Interviewer: The target is a carboxypeptidase regulatory-like domain-containing protein from a Flavobacteriales bacterium: MRILLTAFLVGQVLLSHAVQLRVFGPVTDLETRAPLADVLVRVYKDGVKQKVLHTGVNGHYSFVLDNGSSYILRFSLPGRVTKCYAIDTHGPSWEDDNRIVDLSIEMTLFPTVPGLDLTFFDLPMGIARFTPMTGYLSWNDTYAQDIRSEVDRLMAEVAHRRQAIAAVDQRTLHQ

The starting nanobody, numbered sequentially: QVQLQESGGGLVQAGGSLRLSCAASGNIFSLFTMGWYRQAPGKEREFVAAINLDGDTEYADSVKGRFTISRDNAKNTVYLQMNSLKPEDTAVYYCASGAQRYWGQGTQVTVSS

The two are predicted to dock like this:
Amino acid sequence: MRILLTAFLVGQVLLSHAVQLRVFGPVTDLETRAPLADVLVRVYKDGVKQKVLHTGVNGHYSFVLDNGSSYILRFSLPGRVTKCYAIDTHGPSWEDDNRIVDLSIEMTLFPTVPGLDLTFFDLPMGIARFTPMTGYLSWNDTYAQDIRSEVDRLMAEVAHRRQAIAAVDQRTLHQ
Amino acid sequence: QVQLQESGGGLVQAGGSLRLSCAASGNIFSLFTMGWYRQAPGKEREFVAAINLDGDTEYADSVKGRFTISRDNAKNTVYLQMNSLKPEDTAVYYCASGAQRYWGQGTQVTVSS
Repeated sequence: MRILLTAFLVGQVLLSHAVQLRVFGPVTDLETRAPLADVLVRVYKDGVKQKVLHTGVNGHYSFVLDNGSSYILRFSLPGRVTKCYAIDTHGPSWEDDNRIVDLSIEMTLFPTVPGLDLTFFDLPMGIARFTPMTGYLSWNDTYAQDIRSEVDRLMAEVAHRRQAIAAVDQRTLHQ
Repeated sequence: QVQLQESGGGLVQAGGSLRLSCAASGNIFSLFTMGWYRQAPGKEREFVAAINLDGDTEYADSVKGRFTISRDNAKNTVYLQMNSLKPEDTAVYYCASGAQRYWGQGTQVTVSS
């Protein structure tokens, strides 16, 4: 009985982990680049909400991702457009000694604009692949190129409408 | 590339029910906001319902209280439960994702009187 239990426990101790990825960085205002505190960060693992946290007073977040999954990180603050990134950690893995690779991703948020449909930003602004066996990280350049024209068009429209709002507010202040 | 495939359409009598499904395949894009749109002959395509990754929903006024959108993220599938169907619900129903960047081919719903 003792020998069988011991052998069972030894087998479980030999489970290995691959190189892991830690994603961290600031969440900032698009115009001022000031850090944004209390940003809601929702981490989805394979489409299931795994973890929720808020940025601190310095506007930073941090997570360690499991291998073998598809992640979406969504960043929300009231009055601002929710944005996200995607990270794929699928792939073969080796036994490793707990090394963690760091990836810094700055997320810039900007205010909603009345009358402008900004639901395009529900798409990730980038898709990364992390290879657990090697710790290699790469961005999907084809994806980035595929969304570039629409992102640029929408950001130009945002800038234009925000300039119009600022001009109206300036006139109101001088009345 | 995201591929969307609708199913569950058909012919049903007024007052009846149908459940539409939209299976998404491809990369993780299928985890974004998903929506249903419809187009009757000779009319513009119109919004029906949407659901985001958190499960928040939005409905067109014409279907509110009769239609329910839901999702199963593990299956990359969104559903539209259509109850109390009326002849004016007759249309081709389209699934859409990515702020309407990706569209399915549509499924016909016909409601007879």

Every structure and binding outcome here is computed, not measured.

The first trial changes Gly98 to Thr in the binder's CDR3, with no reliable starting pose to show contacts. Does that favour or disfavour binding?

Designer: It favours predicted binding and becomes the current lead. Thr98 rests against target Asp122 and Leu123, probably supplying a foothold that glycine cannot.

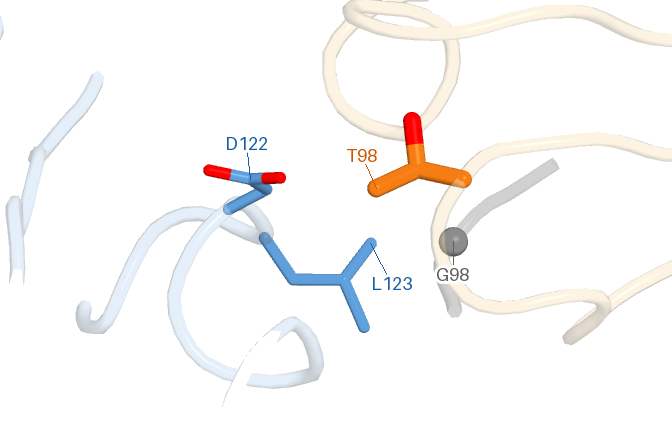
Gly98 to Thr beside target Asp122 and Leu123, with old side chains gray, new ones orange and target residues blue. Each close-up shows one of several predicted models, with close polar atoms joined by dashes; the discussion ignores those that don't recur across predictions.

Interviewer: In CDR1, Asn27 grazes target Ile127. Would you expect Asn27 to Gln to destabilise the complex?

Designer: Yes, likely severely. No dependable pose remains, which that faint contact doesn't explain.

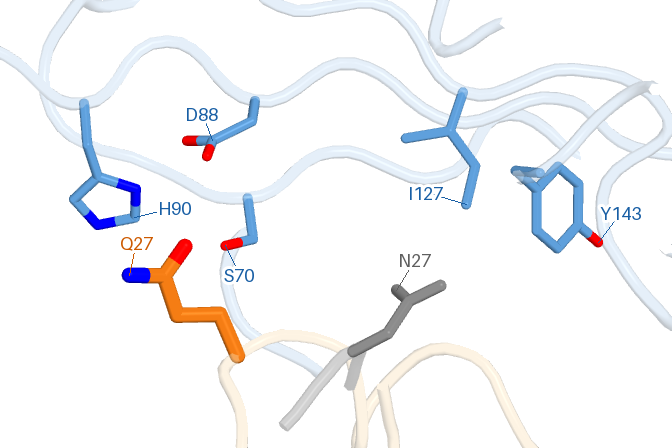
Asn27 to Gln, overlaid on the earlier pose near target Ile127.

Interviewer: Next come Phe32 to Tyr, Leu53 to Asp in CDR2, Thr98 to Val and Ala99 to Trp. On the target, Phe32 meets Tyr44, Arg74 and Asp122; Leu53, Tyr44 and Gly47; Thr98, Asp122 and Leu123; Ala99, Phe120. Is binding impaired?

Designer: Yes, predicted binding falls sharply, and the pose becomes uncertain. Added bulk or the new charge could be responsible.

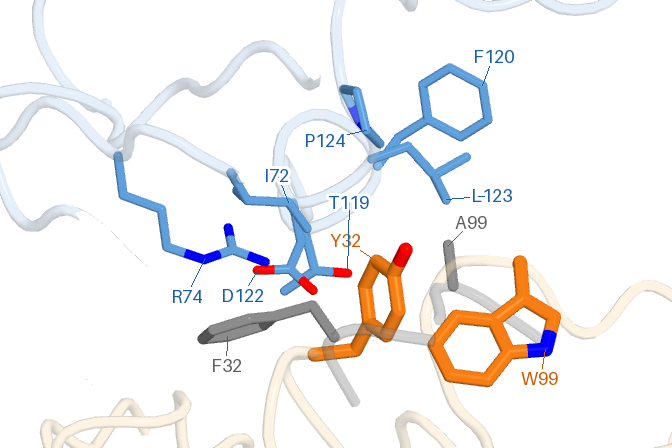
Ala99 to Trp and Phe32 to Tyr near target Arg74, Phe120 and Asp122.

Interviewer: Ser30 brushes target Leu123, while Phe32 and Leu53 sit as before. How do Ser30 to Leu, Phe32 to Gly and Leu53 to Met affect binding?

Designer: They strongly favour predicted binding, and all carry forward. Leu30 meets target Tyr143, Met53 spans Tyr44, Ile72 and Arg74, and Gly32 only skims Asp122. Binder Thr33 takes over from Thr98 against target Asp122. Binder Asp54 gains packing with target Arg74, losing its Tyr44 packing and Lys49 salt bridge. Removing the ring may let neighbours settle closer, but no change earns individual credit.

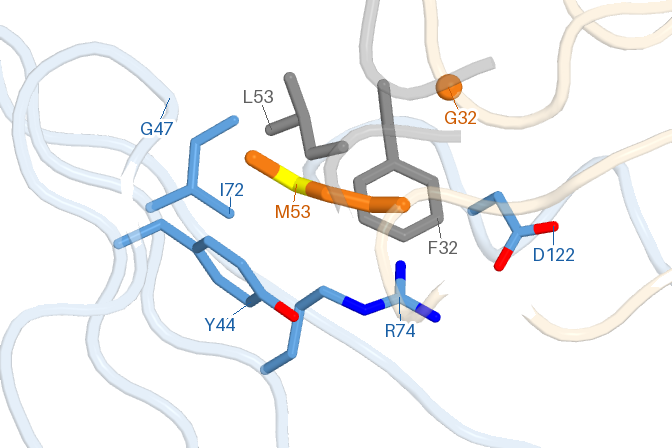
Leu53 to Met and Phe32 to Gly near target Tyr44, Ile72, Arg74 and Asp122.

Interviewer: Ala99 lies against target Phe120. Would Ala99 to Gly destabilise the complex?

Designer: Yes, it is likely destabilised. Gly99 makes no steady contact, suggesting the methyl group helps here.

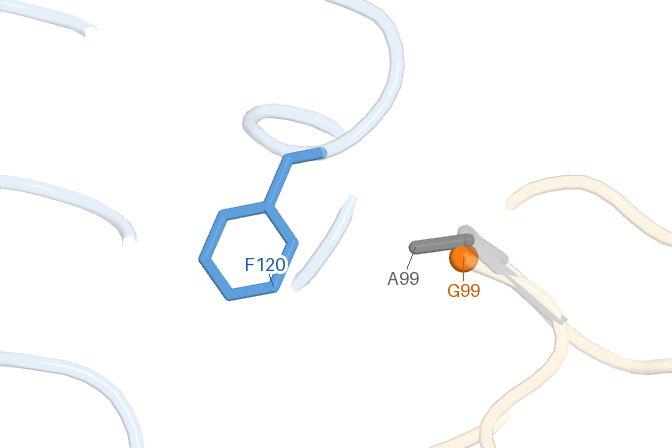
Ala99 to Gly beside target Phe120.

Interviewer: Do Met53 to Ile, Thr98 to Gly and Ala99 to Gly impair binding? Met53 covers target Tyr44, Ile72 and Arg74, Thr98 now touches Phe120 and Leu123, and Ala99 touches Phe120.

Designer: Yes, heavily, in the model. Ile53 misses target Ile72, the glycines only graze the surface, and binder Thr33 and Asp54 lose packing. Binder Arg101 and Tyr102 gain contacts, apparently too little compensation.

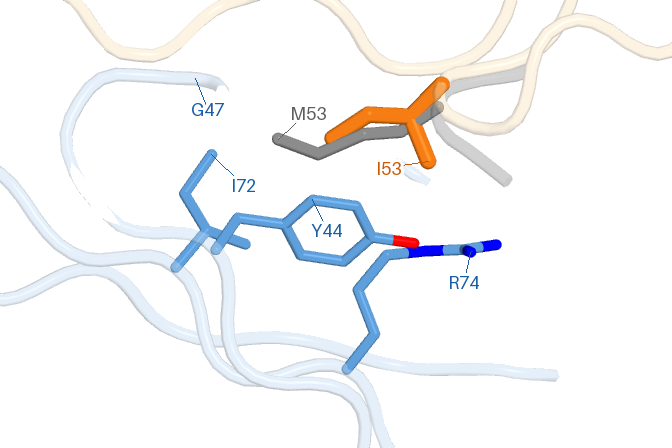
Met53 to Ile near target Tyr44, Ile72 and Arg74.

Interviewer: Thr33 hydrogen-bonds to target Asp122, Asn52 brushes Arg74 and Asp122, and Thr98 meets Phe120 and Leu123. Comment on Thr33 to Pro, Asn52 to Ala and Thr98 to Ser.

Designer: They strongly disfavour predicted binding, leaving no trustworthy pose. Proline cannot donate that hydrogen bond, which may contribute.

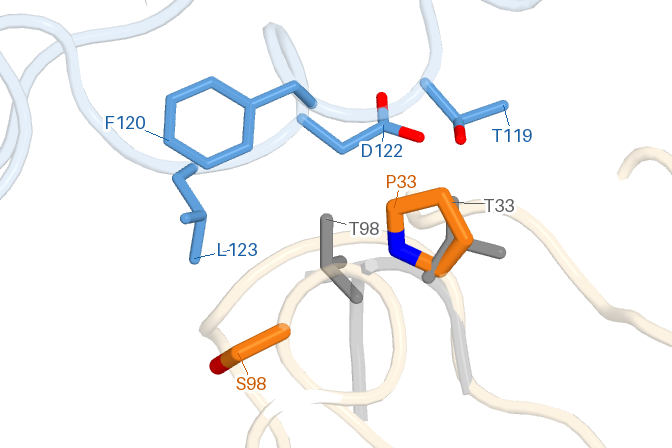
Thr98 to Ser and Thr33 to Pro, overlaid on the earlier pose near target Phe120, Asp122 and Leu123.

Interviewer: Would Thr98 to Tyr alone, at that Phe120 and Leu123 patch on the target, destabilise the complex?

Designer: Yes, stability likely drops. Tyr98 contacts target Thr119 instead, and binder Arg101 leaves target Leu123. The ring seems too large for threonine's place.

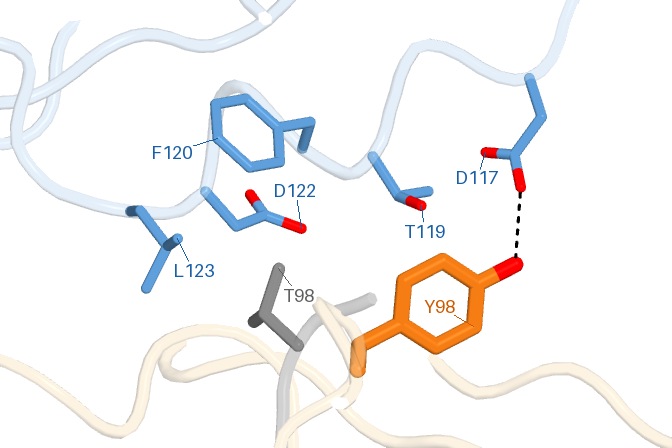
Thr98 to Tyr near target Thr119, Phe120 and Leu123.

Interviewer: Consider Leu30 to Trp, Thr33 to Asn and Asp54 to Glu. Leu30 touches target Tyr143, Thr33 bonds to Asp122, and Asp54 salt-bridges Arg42 and Arg74 and hydrogen-bonds to Tyr44. Is binding impaired?

Designer: Yes, predicted binding suffers greatly, with no settled pose. All three side chains grow, so fit may matter even where charge is preserved.

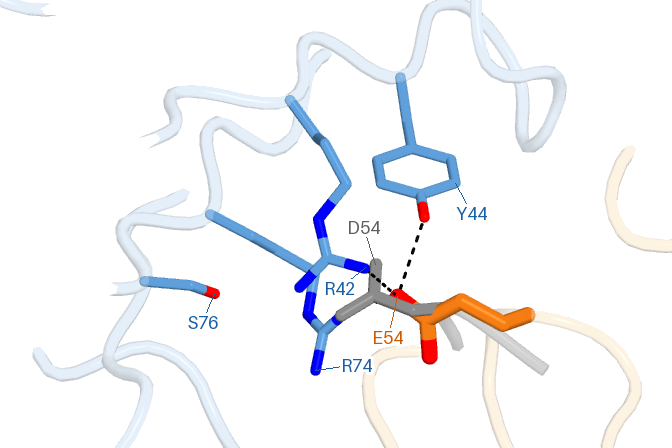
Asp54 to Glu near target Arg42, Tyr44 and Arg74.

Interviewer: In CDR3, Arg101 lies against target Leu123 and salt-bridges Asp146. Does Arg101 to Asn favour binding?

Designer: It strongly disfavours predicted binding, and the pose is unresolved. Asparagine probably lacks the necessary reach, and it carries no charge.

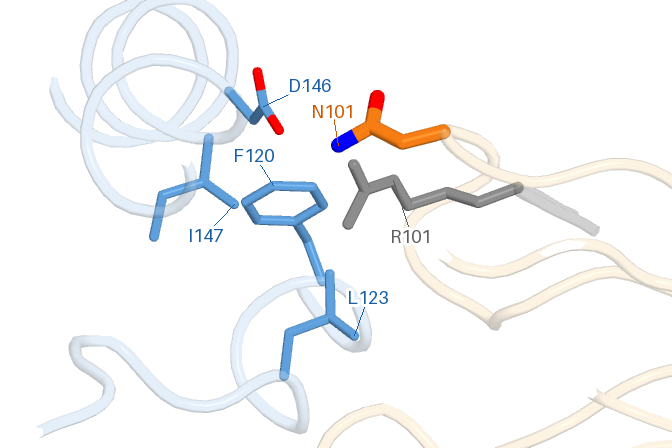
Arg101 to Asn near target Leu123 and Asp146.

Interviewer: Would Leu30 to Arg, Met53 to Ile, Thr98 to Asn and Arg101 to Leu destabilise the complex? The originals touch target Tyr143, the Tyr44 patch, Phe120 and Leu123, and Leu123 and Asp146, respectively.

Designer: Yes, likely by a lot, with no credible pose. Four contact residues change together, so the cause cannot be singled out.

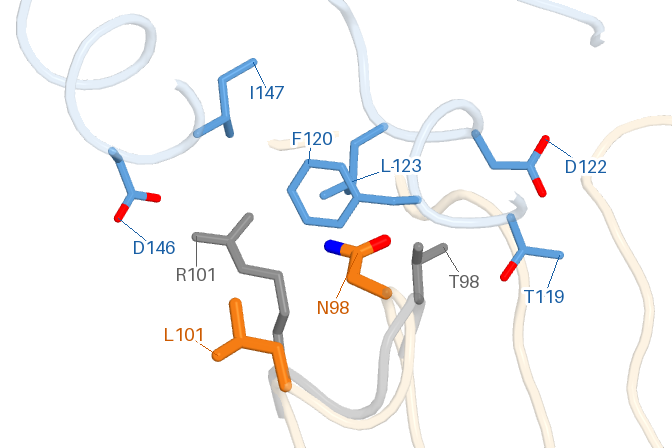
Arg101 to Leu and Thr98 to Asn, overlaid on the earlier pose near target Phe120, Leu123 and Asp146.

Interviewer: Do Ile28 to Val, Leu31 to Ile, Glu58 to Lys and Ala99 to Gly impair binding? Only Ala99 has a steady partner, target Phe120.

Designer: No, predicted binding improves, and all four join the current lead. None of the new residues holds a steady contact, so contacts don't explain the gain. Gly99 was unfavourable alone, so the others may compensate indirectly.

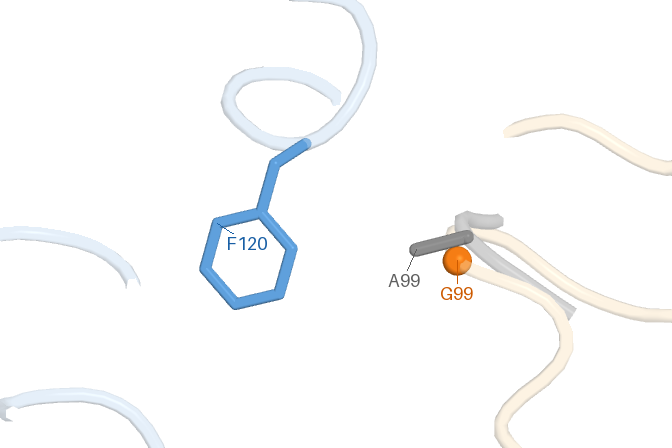
Ala99 to Gly beside target Phe120.

Interviewer: Comment on Val28 to Asp, Phe29 to Ile, Thr33 to Arg and Asp54 to Glu. Val28 has no steady partner. Phe29 nestles among target Ser70, Ile72, Ala86, Ile87, Asp88 and Ile127, Thr33 bonds to Asp122, and Asp54 bridges Arg42 and Arg74.

Designer: They strongly disfavour predicted binding. Asp28 stays unengaged, and Ile29 merely brushes target Ser70. Arg33 touches target Thr119 and Asp122 without the hydrogen bond, while Glu54 loses the Arg42 salt bridge. Losing the ring's broad packing is plausibly costly.

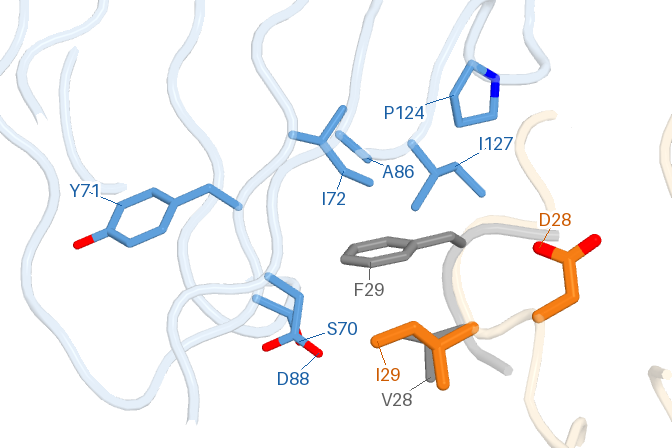
Phe29 to Ile and Val28 to Asp near target Ser70, Ile72, Ala86 and Ile127.

Interviewer: Phe29 fills that site, Leu30 touches target Tyr143, and Arg101 now touches just Leu123. Would Phe29 to Val, Leu30 to Asp and Arg101 to Ser destabilise the complex?

Designer: Yes, likely severely, and no reliable pose emerges. Each change removes nonpolar surface, which probably matters.

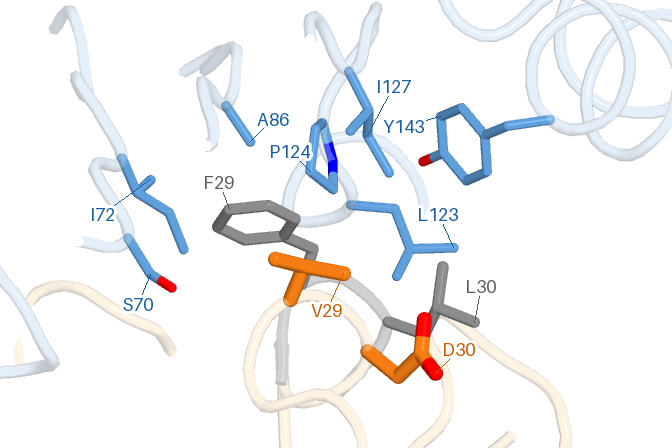
Phe29 to Val and Leu30 to Asp, overlaid on the earlier pose near target Ile72, Ile127 and Tyr143.

Interviewer: Do Asp54 to Thr, Thr98 to Ile and Arg101 to Asn impair binding? Asp54 pairs with target Arg42 and Arg74, Thr98 meets Phe120 and Leu123, and Arg101 meets Leu123.

Designer: Yes, predicted binding drops steeply, with the pose in doubt. Threonine cannot form those salt bridges, and Asn101 was already damaging alone.

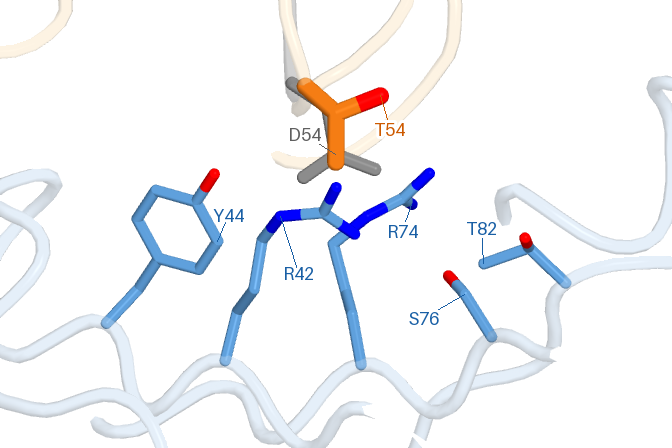
Asp54 to Thr, overlaid on the earlier pose near target Arg42, Tyr44 and Arg74.

Interviewer: How about Leu30 to Ser, Gly32 to Ser, Met53 to Leu and Thr98 to Gly? Leu30 meets target Tyr143, Gly32 skims Asp122 and Leu123, Met53 covers the Tyr44 patch, and Thr98 meets Phe120 and Leu123.

Designer: They strongly disfavour predicted binding. Ser30 and Gly98 make only glancing contacts, Leu53 misses target Arg74, and binder Asp54 loses packing with both arginines. Binder Ser32 and Gly99 gain hydrogen bonds to the target backbone, and Asp54 a salt bridge to target Lys49, but these apparently cannot replace the packing.

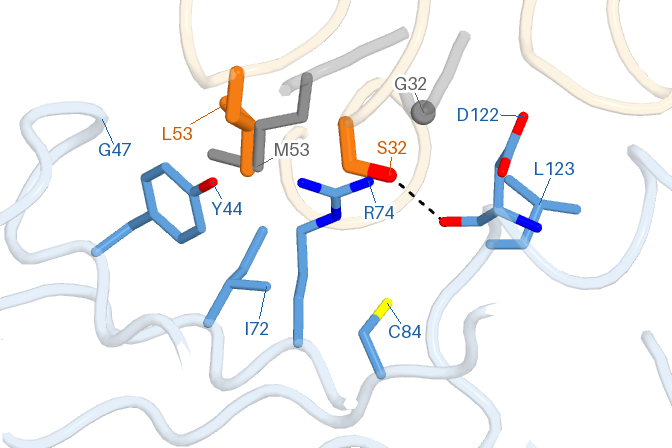
Met53 to Leu and Gly32 to Ser near target Tyr44, Ile72, Arg74 and Asp122.

Interviewer: Met53 lies across target Tyr44, Ile72 and Arg74. Would Met53 to Asp destabilise the complex?

Designer: Yes, likely greatly, leaving no convincing pose. Despite the nearby arginine, this patch seems to need nonpolar reach more than negative charge.

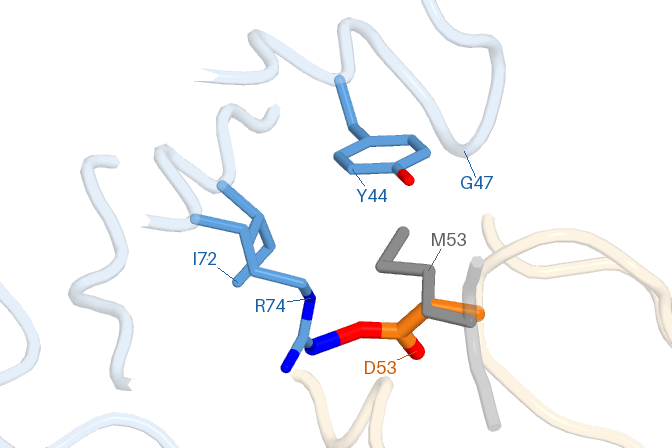
Met53 to Asp near target Tyr44, Ile72 and Arg74.

Interviewer: Which design is best overall?

Designer: The lead from the twelfth trial, with a confidently modelled interface and far better predicted binding than the start: QVQLQESGGGLVQAGGSLRLSCAASGNVFLIGTMGWYRQAPGKEREFVAAINMDGDTKYADSVKGRFTISRDNAKNTVYLQMNSLKPEDTAVYYCASTGQRYWGQGTQVTVSS

It carries Val28, Leu30, Ile31, Gly32, Met53, Lys58, Thr98 and Gly99.

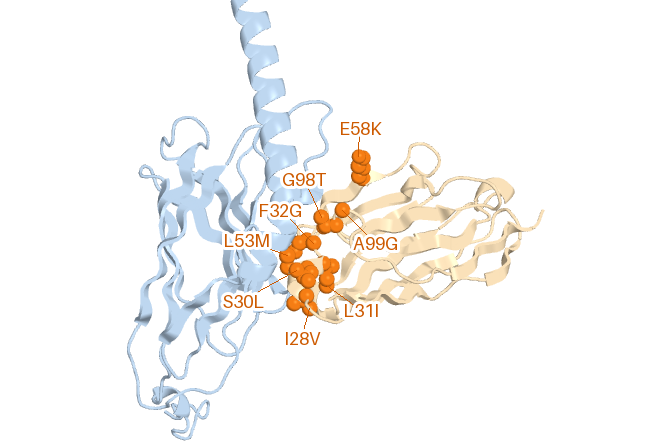
The final complex, with the target pale blue, the binder pale orange and changed side chains as orange spheres.

Interviewer: What does this target want from a binder?

Designer: The predictions favour broad nonpolar packing: an aromatic Phe29 between target Ile72 and Ile127, Leu30 against Tyr143, and a long, flexible Met53 across Tyr44, Ile72 and Arg74. They also favour short polar partners, with Asp54 pairing with target Arg42 and Arg74 and Thr33 bonding to Asp122. Compact Thr98 suits target Phe120 and Leu123, with long Arg101 also on Leu123, while framework Asn73 rests on target Gly47.

Single changes argue against Gln27, Asp53, Asn101, and Gly or Tyr at binder position 98. Shrinking Phe29 or replacing Leu30, Thr33 or Asp54 also looks unfavourable, though that evidence comes only from combined changes.